Q: The target is a DUF883 domain-containing protein from Oxalobacteraceae: MLQSSEIERRFSSIQQAIGQASQTLQADSAPSQLKDCIQKLDRESSKAQQVIQSHDENRIRQCVDELESMGDEAKRVCRSQAAVTPRVTEAIMKVHDELSDLKHQLH

The starting design is a 93-residue minibinder: SPMTEREQEKAADYLEQLDAFRNALQNEDLSPAQMIAGLENGIFLAREAAKSPRFRRRMRRQIRVLRRLLAILKRAPRLARRVKRMFRRAFPS

Co-folded model of the target and the binder:
Amino acid sequence: MLQSSEIERRFSSIQQAIGQASQTLQADSAPSQLKDCIQKLDRESSKAQQVIQSHDENRIRQCVDELESMGDEAKRVCRSQAAVTPRVTEAIMKVHDELSDLKHQLH
Amino acid sequence: SPMTEREQEKAADYLEQLDAFRNALQNEDLSPAQMIAGLENGIFLAREAAKSPRFRRRMRRQIRVLRRLLAILKRAPRLARRVKRMFRRAFPS
Repeated sequence: MLQSSEIERRFSSIQQAIGQASQTLQADSAPSQLKDCIQKLDRESSKAQQVIQSHDENRIRQCVDELESMGDEAKRVCRSQAAVTPRVTEAIMKVHDELSDLKHQLH
Repeated sequence: SPMTEREQEKAADYLEQLDAFRNALQNEDLSPAQMIAGLENGIFLAREAAKSPRFRRRMRRQIRVLRRLLAILKRAPRLARRVKRMFRRAFPS
């Protein structure tokens, strides 16, 4: 469905979005539960870099599914908070949306 | 359709945030700053949902109400209880 170079490009964009979300959460003193979600995504996306570069379609799909699940969890945690800022919400939704888009393109 | 699903997702995101905020107003002692953040986040999500023609009119009405509450609270944080009551009347469970 997608070529390897496009998968790598989209993954790089996702990693940039995670980094931006981490910075936003820290700057706005976001709830620790949400920071934990993004820290997990940051760690797991760093590990996933080697899988993405392997060009193993099955491993890549599984890896993206796991990351998308973490992004979906971050979105749920964000929506459960009474008082997060719009900047935080926007950053989390961008991470979720990019992961969800990549997941759907791989299936 | 993927476009219809995404439109429904944006509307659902707004409604879930609104519900979480409503519950927090009833069950927690939110500071004026927390109330401001929740109202601003609600306005943001309503704007995202309003990009869909399907939800635009309804969201614009709700944004006007949320903006009025936000303006009162920013001008007079001591009126937080009044804003809480106004919110509950405008957005009943």

Where do they meet?

A: On a mostly helical stretch of the target, from Lys75 to His104. The binder's first helix forms salt bridges: Arg6 with target Asp101, Lys10 with target Asp97, Glu9 and Asp13 with target Lys75, and Asp13 and Glu16 with target Arg79. On its second helix, Phe44 and Leu45 cover a patch formed by the target's Pro86, Thr89, Glu90 and Met93. All structures and binding changes here are computed predictions, not measurements.

Q: With the starting design as the reference, what's the verdict on lysine in place of the binder's Asp13?

A: Unfavourable, with much weaker predicted binding. Asp13 pairs with the target's Lys75 and Arg79, so a positive side chain there is probably repelled. The variant can't be placed reliably on the target, which leaves its contacts unknown.

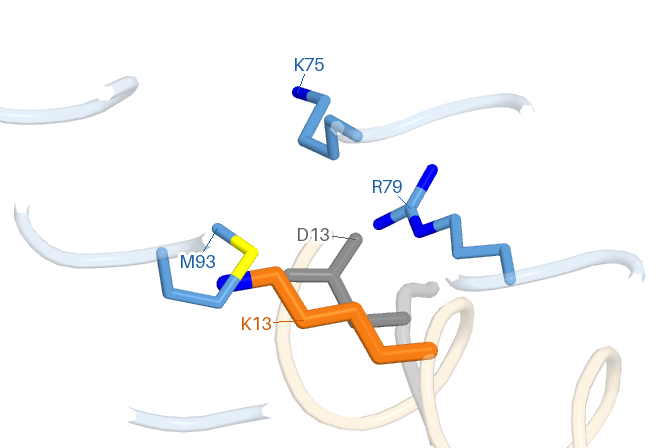
Lysine in place of binder Asp13, with the old side chain gray, the new one orange, and target Lys75, Arg79 and Met93 blue. The close-ups each come from a single predicted structure, whose polar contacts are dashed; a bond that most other predictions lack is treated as absent in the text.

Q: Is there an affinity gain from tyrosine in place of Arg6, together with lysine in place of Glu9?

A: No, the pair reduces predicted affinity. Tyrosine lacks the charge that pairs Arg6 with target Asp101, and lysine reverses the charge facing target Lys75. Either could hurt, but no dependable bound structure emerges to show how.

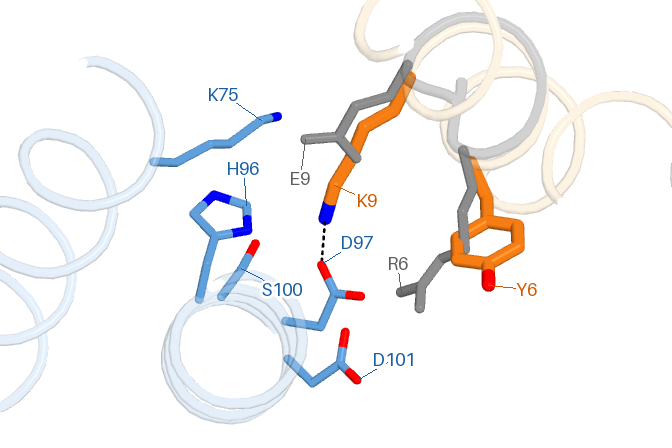
Tyrosine in place of binder Arg6 and lysine in place of Glu9, with target Lys75, Asp97 and Asp101.

Q: Will the target be bound less tightly with arginine in place of Lys10?

A: No, it's predicted to be bound far more tightly, and this becomes the reference. Like lysine, arginine lies against target Met93 and pairs with Asp97, although it also nears the target's positive Lys75. Elsewhere, binder Arg6 settles against target Asp97 and binder Ala20 against target Ser80, while Glu9 loses its bridge to target Lys75 and Leu45 leaves target Met93. Arginine's longer reach and broader charged group may seat the helix better.

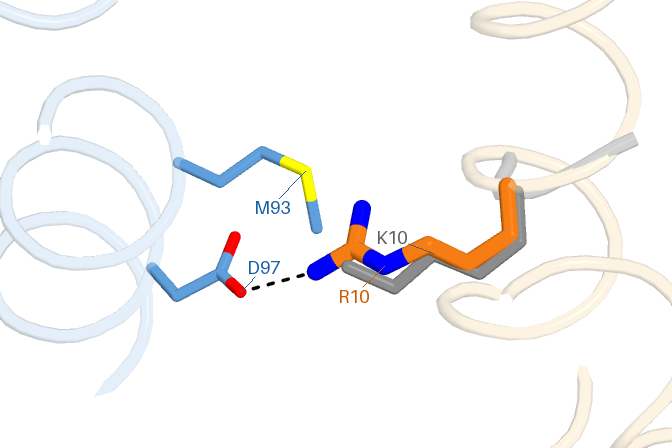
Arginine in place of binder Lys10, with target Met93 and Asp97.

Q: What's the verdict on lysine back in place of Arg10, plus methionine in place of Phe21?

A: Unfavourable, with weaker modelled binding. This lysine rests against target Asp97 and bridges to Asp101, without arginine's contact with Met93. Binder position 21 only grazes the target either way. Given the previous round, losing arginine is the likelier cause, though methionine may contribute.

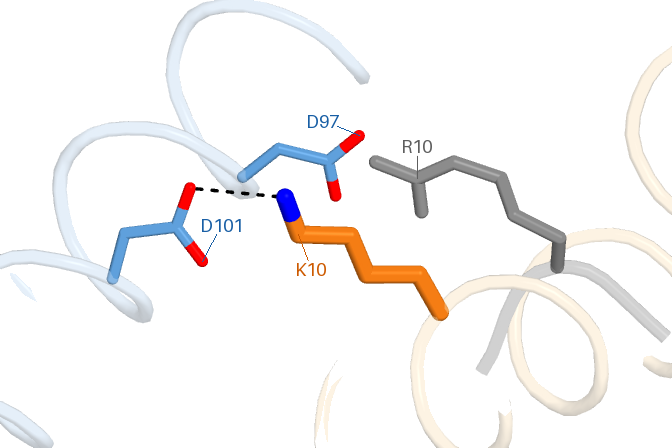
Lysine in place of binder Arg10, with the old binder overlaid on the new pose and target Asp97 and Asp101 shown.

Q: Is glutamate in place of Arg6 a gain-of-affinity mutation?

A: No, it sharply reduces predicted affinity. Arg6 forms salt bridges with the target's Asp97 and Asp101, whereas glutamate finds no lasting contact. That acidic patch presumably repels another negative charge.

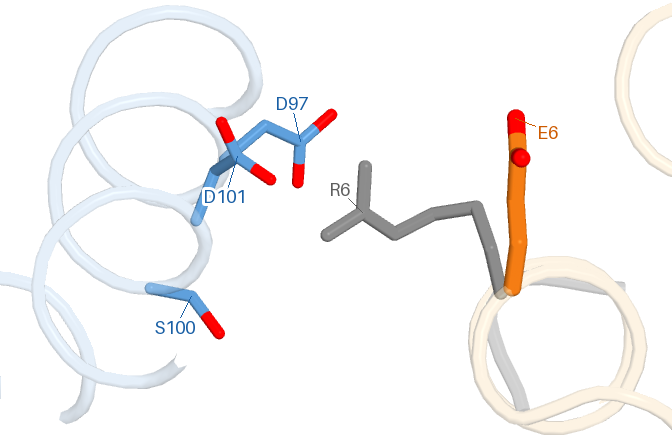
Glutamate in place of binder Arg6, with target Asp97, Ser100 and Asp101.

Q: Will the target be held less tightly with threonine in place of Ala20?

A: No, more tightly in the prediction, so Thr20 joins Arg10 in the reference. Alanine touches only target Ser80. Threonine hydrogen-bonds to the backbone of target Arg79 and fits against Ser80, Gln81 and Ala82. Its hydroxyl and methyl groups seem well suited to this spot, where the target's helix gives way to a loop.

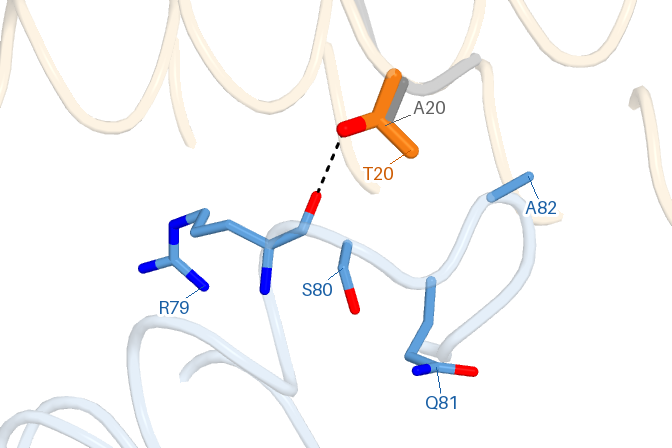
Threonine in place of binder Ala20, with target Arg79, Ser80, Gln81 and Ala82.

Q: What's the verdict on lysine in place of Gly38?

A: Unfavourable: computed binding is much weaker. Glycine just brushes the target's Ala82 and Ala83. Lysine presses against Ala82 and hydrogen-bonds to the target backbone at Gln81 and Ala82, but the binder shifts, and its Arg6 trades target Asp97 for contacts with Ser100 and His104. The long side chain probably wins its local bonds at the expense of the overall fit.

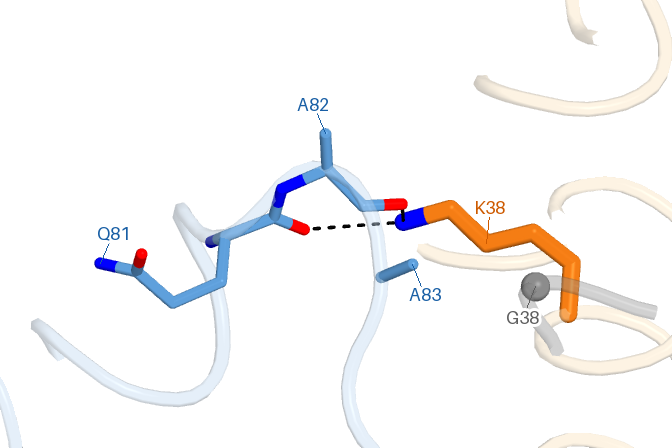
Lysine in place of binder Gly38, with target Gln81, Ala82 and Ala83.

Q: Does aspartate in place of Glu40 raise affinity?

A: No, predicted affinity is about the same, and the reference keeps glutamate. Either acid rests against target Pro86, so the length seems to matter little. Binder Glu48 gains a contact with target Met93, to no evident benefit.

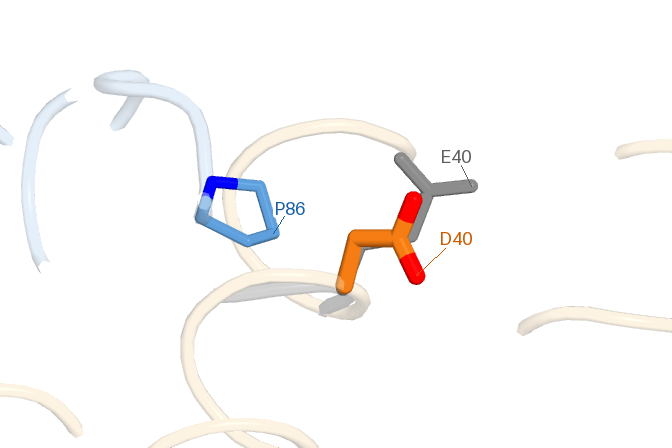
Aspartate in place of binder Glu40, with target Pro86.

Q: Will binding be less tight with glutamate in place of Arg6 and isoleucine in place of Leu45?

A: Yes, it's expected to be less tight. Glutamate again gives up the bridges to target Asp97 and Asp101. Isoleucine keeps leucine's contact with target Thr89 but not Arg79, and binder Phe44 loses target Met93. The drop is milder than with glutamate alone, but the reference has changed, so that doesn't show that isoleucine helps.

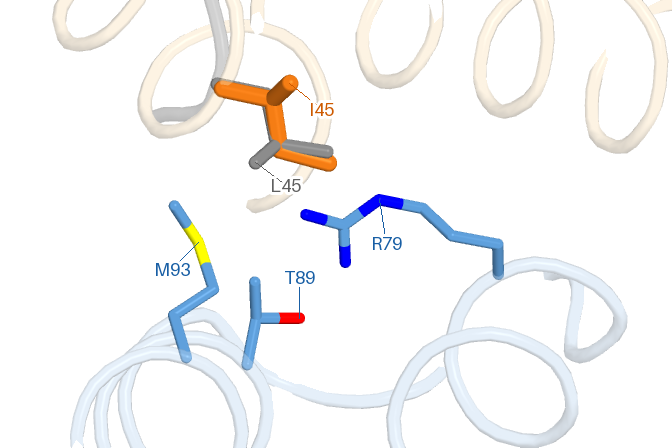
Isoleucine in place of binder Leu45, with target Arg79, Thr89 and Met93.

Q: What's the verdict on tyrosine in place of Phe44 with tryptophan in place of Leu45?

A: Unfavourable, with far weaker predicted binding. Tyrosine stays on the target's Thr89, Glu90 and Met93 but loses Pro86. Tryptophan keeps target Arg79 and Thr89 and adds Met93, while binder Arg6 parts from target Asp97. The extra bulk may disturb how the helices sit, though this round can't assign that to either mutation.

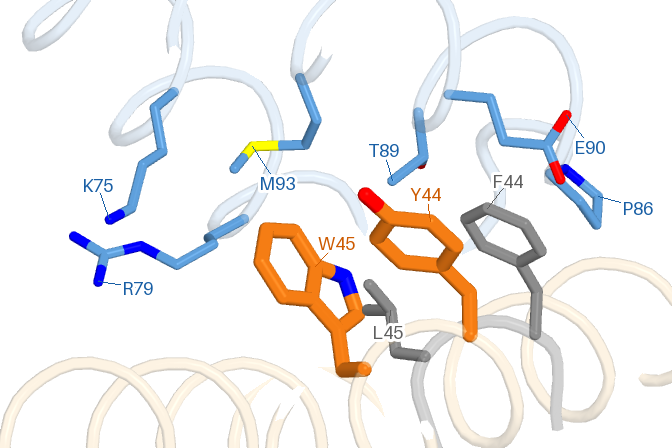
Tyrosine in place of binder Phe44 and tryptophan in place of Leu45, with target Arg79, Pro86, Thr89, Glu90 and Met93.

Q: Is arginine in place of Phe44 a gain-of-affinity mutation?

A: No, modelled affinity falls steeply. Phenylalanine spreads across the target's Pro86, Thr89, Glu90 and Met93, while the arginine variant has no trustworthy placement. Even with target Glu90 nearby, a flexible charged chain is probably a poor substitute for a nonpolar ring.

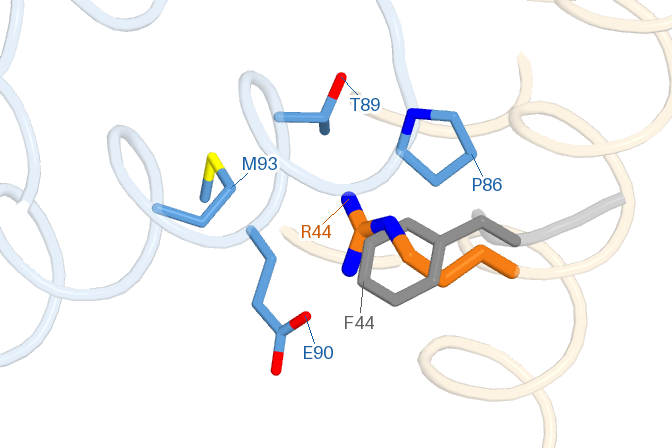
Arginine in place of binder Phe44, with target Pro86, Thr89, Glu90 and Met93.

Q: Will the target be bound less tightly with asparagine in place of Thr20?

A: Yes, less tightly, according to the prediction. Asparagine keeps the hydrogen bond to the backbone of target Arg79 but loses the close fit against Ser80, Gln81 and Ala82. That suggests threonine's shape matters as well as its hydrogen bond.

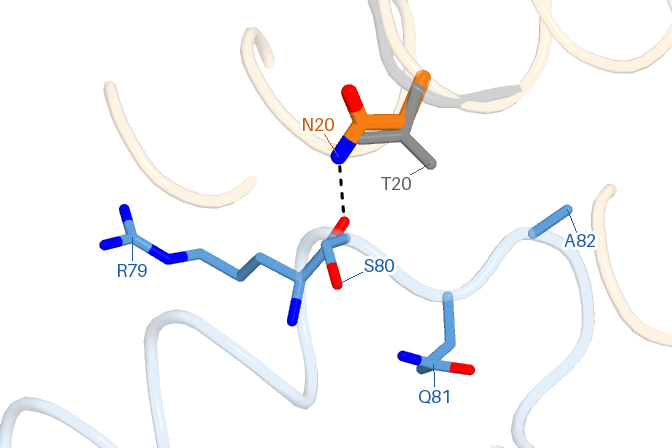
Asparagine in place of binder Thr20, with target Arg79, Ser80, Gln81 and Ala82.

Q: What's the verdict on aspartate in place of Arg6 and leucine in place of Arg10?

A: Unfavourable: predicted binding weakens. Between them, the arginines engage the target's Met93, Asp97 and Asp101, and neither replacement keeps a stable contact. Binder Leu45 picks up target Met93, but that apparently can't offset the loss of positive charge opposite the aspartates.

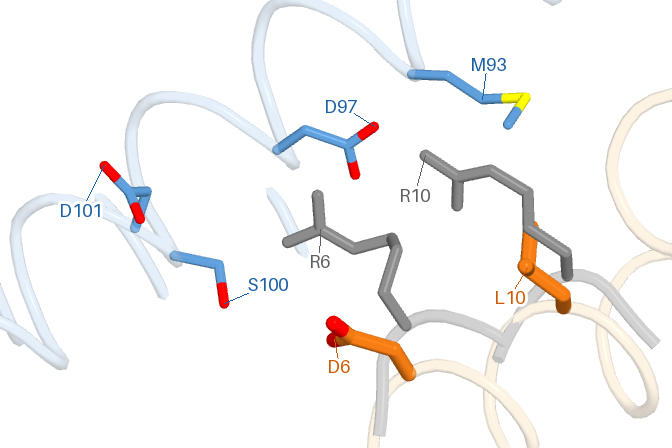
Aspartate in place of binder Arg6 and leucine in place of Arg10, with target Met93, Asp97 and Asp101.

Q: Does affinity improve with phenylalanine in place of Arg10 and methionine in place of Leu45?

A: No, computed affinity is greatly reduced. Phenylalanine still touches target Met93 but can't form arginine's salt bridge with Asp97. Methionine keeps target Thr89 and loses Arg79. Binder Arg6 also loses its bridge to target Asp101, and Phe44 comes off target Met93. Nonpolar contact alone may be insufficient at position 10, but the mutations' effects can't be separated.

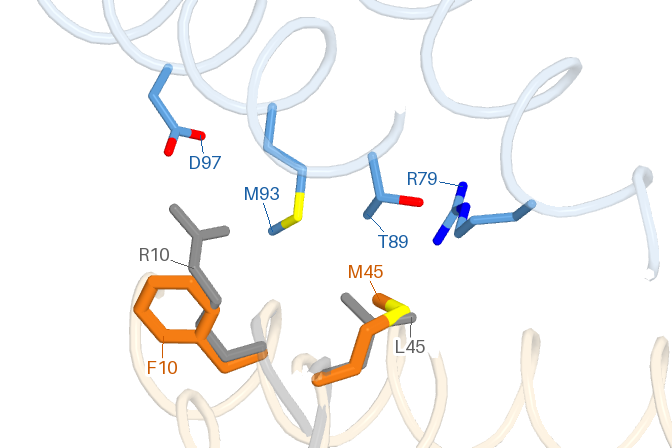
Phenylalanine in place of binder Arg10 and methionine in place of Leu45, with target Arg79, Thr89, Met93 and Asp97.

Q: Will methionine in place of Phe44 loosen the hold on the target?

A: Yes, the predicted hold is looser. Methionine reaches the target's Pro86, Thr89 and Glu90 but not Met93, which binder Leu45 touches instead. Being nonpolar may be why it costs less than arginine, yet it seems to cover the patch less well than the ring.

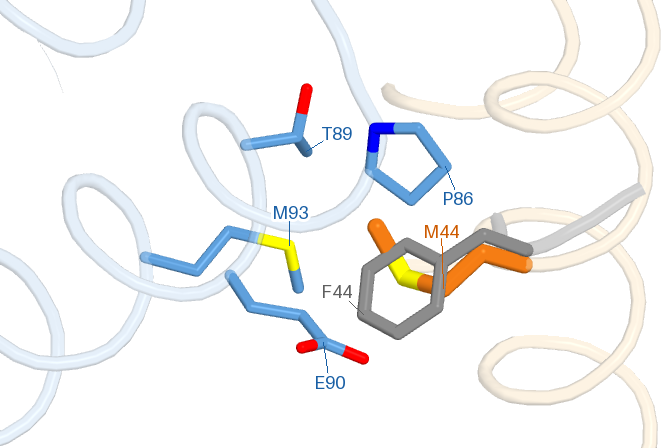
Methionine in place of binder Phe44, with target Pro86, Thr89, Glu90 and Met93.

Q: What's the verdict on glycine in place of Ala24 together with leucine in place of Gly42?

A: Favourable: predicted binding improves, and both enter the reference. Position 24 only skims target Ala82 before and after, and position 42 has no persistent target contact, so their own contacts don't explain the gain. Elsewhere, binder Gln17 gains hydrogen bonds to target Arg79 and the backbone of Gln81, and binder Leu30 meets target Ala82. Binder Asp13 lets go of target Arg79, and Ala37 of target Ala83. The binder's helices may settle differently, but neither mutation can be credited alone.

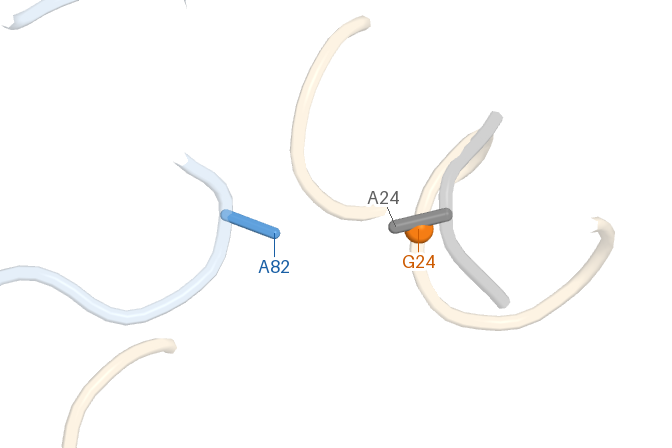
Glycine in place of binder Ala24, with target Ala82.

Q: Which design comes out best overall?

A: The one carrying Arg10, Thr20, Gly24 and Leu42: SPMTEREQERAADYLEQLDTFRNGLQNEDLSPAQMIAGLENLIFLAREAAKSPRFRRRMRRQIRVLRRLLAILKRAPRLARRVKRMFRRAFPS

It's predicted to bind far better than the starting design, and its interface is modelled with confidence.

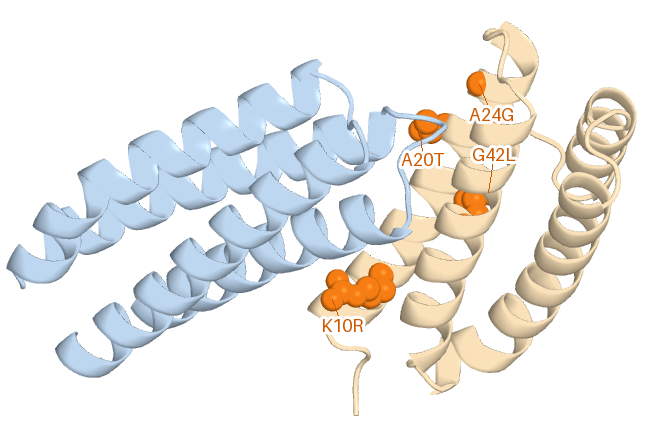
The whole final complex, with the target pale blue, the binder pale orange and the side chains that differ from the start as orange spheres.

Q: So what does this target want from a binder?

A: Along the binder's first helix, the predictions favour complementary charges: arginines at 6 and 10 facing the target's Asp97 and Asp101, and an acid at 13 facing target Lys75. Near the target's loop, they favour threonine at 20, which combines a backbone hydrogen bond with a snug fit, while binder Gln17 makes further hydrogen bonds.

On the second helix, they favour phenylalanine at 44 over the target's Pro86, Thr89, Glu90 and Met93. Leucine stays at 45, though its alternatives appear only alongside other mutations, and either acid serves at 40. Gly24 and Leu42 are favoured as a pair, despite making little direct contact.

They weigh against acids at binder position 6, lysine at 13, a long side chain such as lysine at 38, arginine or methionine at 44, and enlarging 44 and 45 together. A new contact seems to be worth little if it unseats the rest of the interface.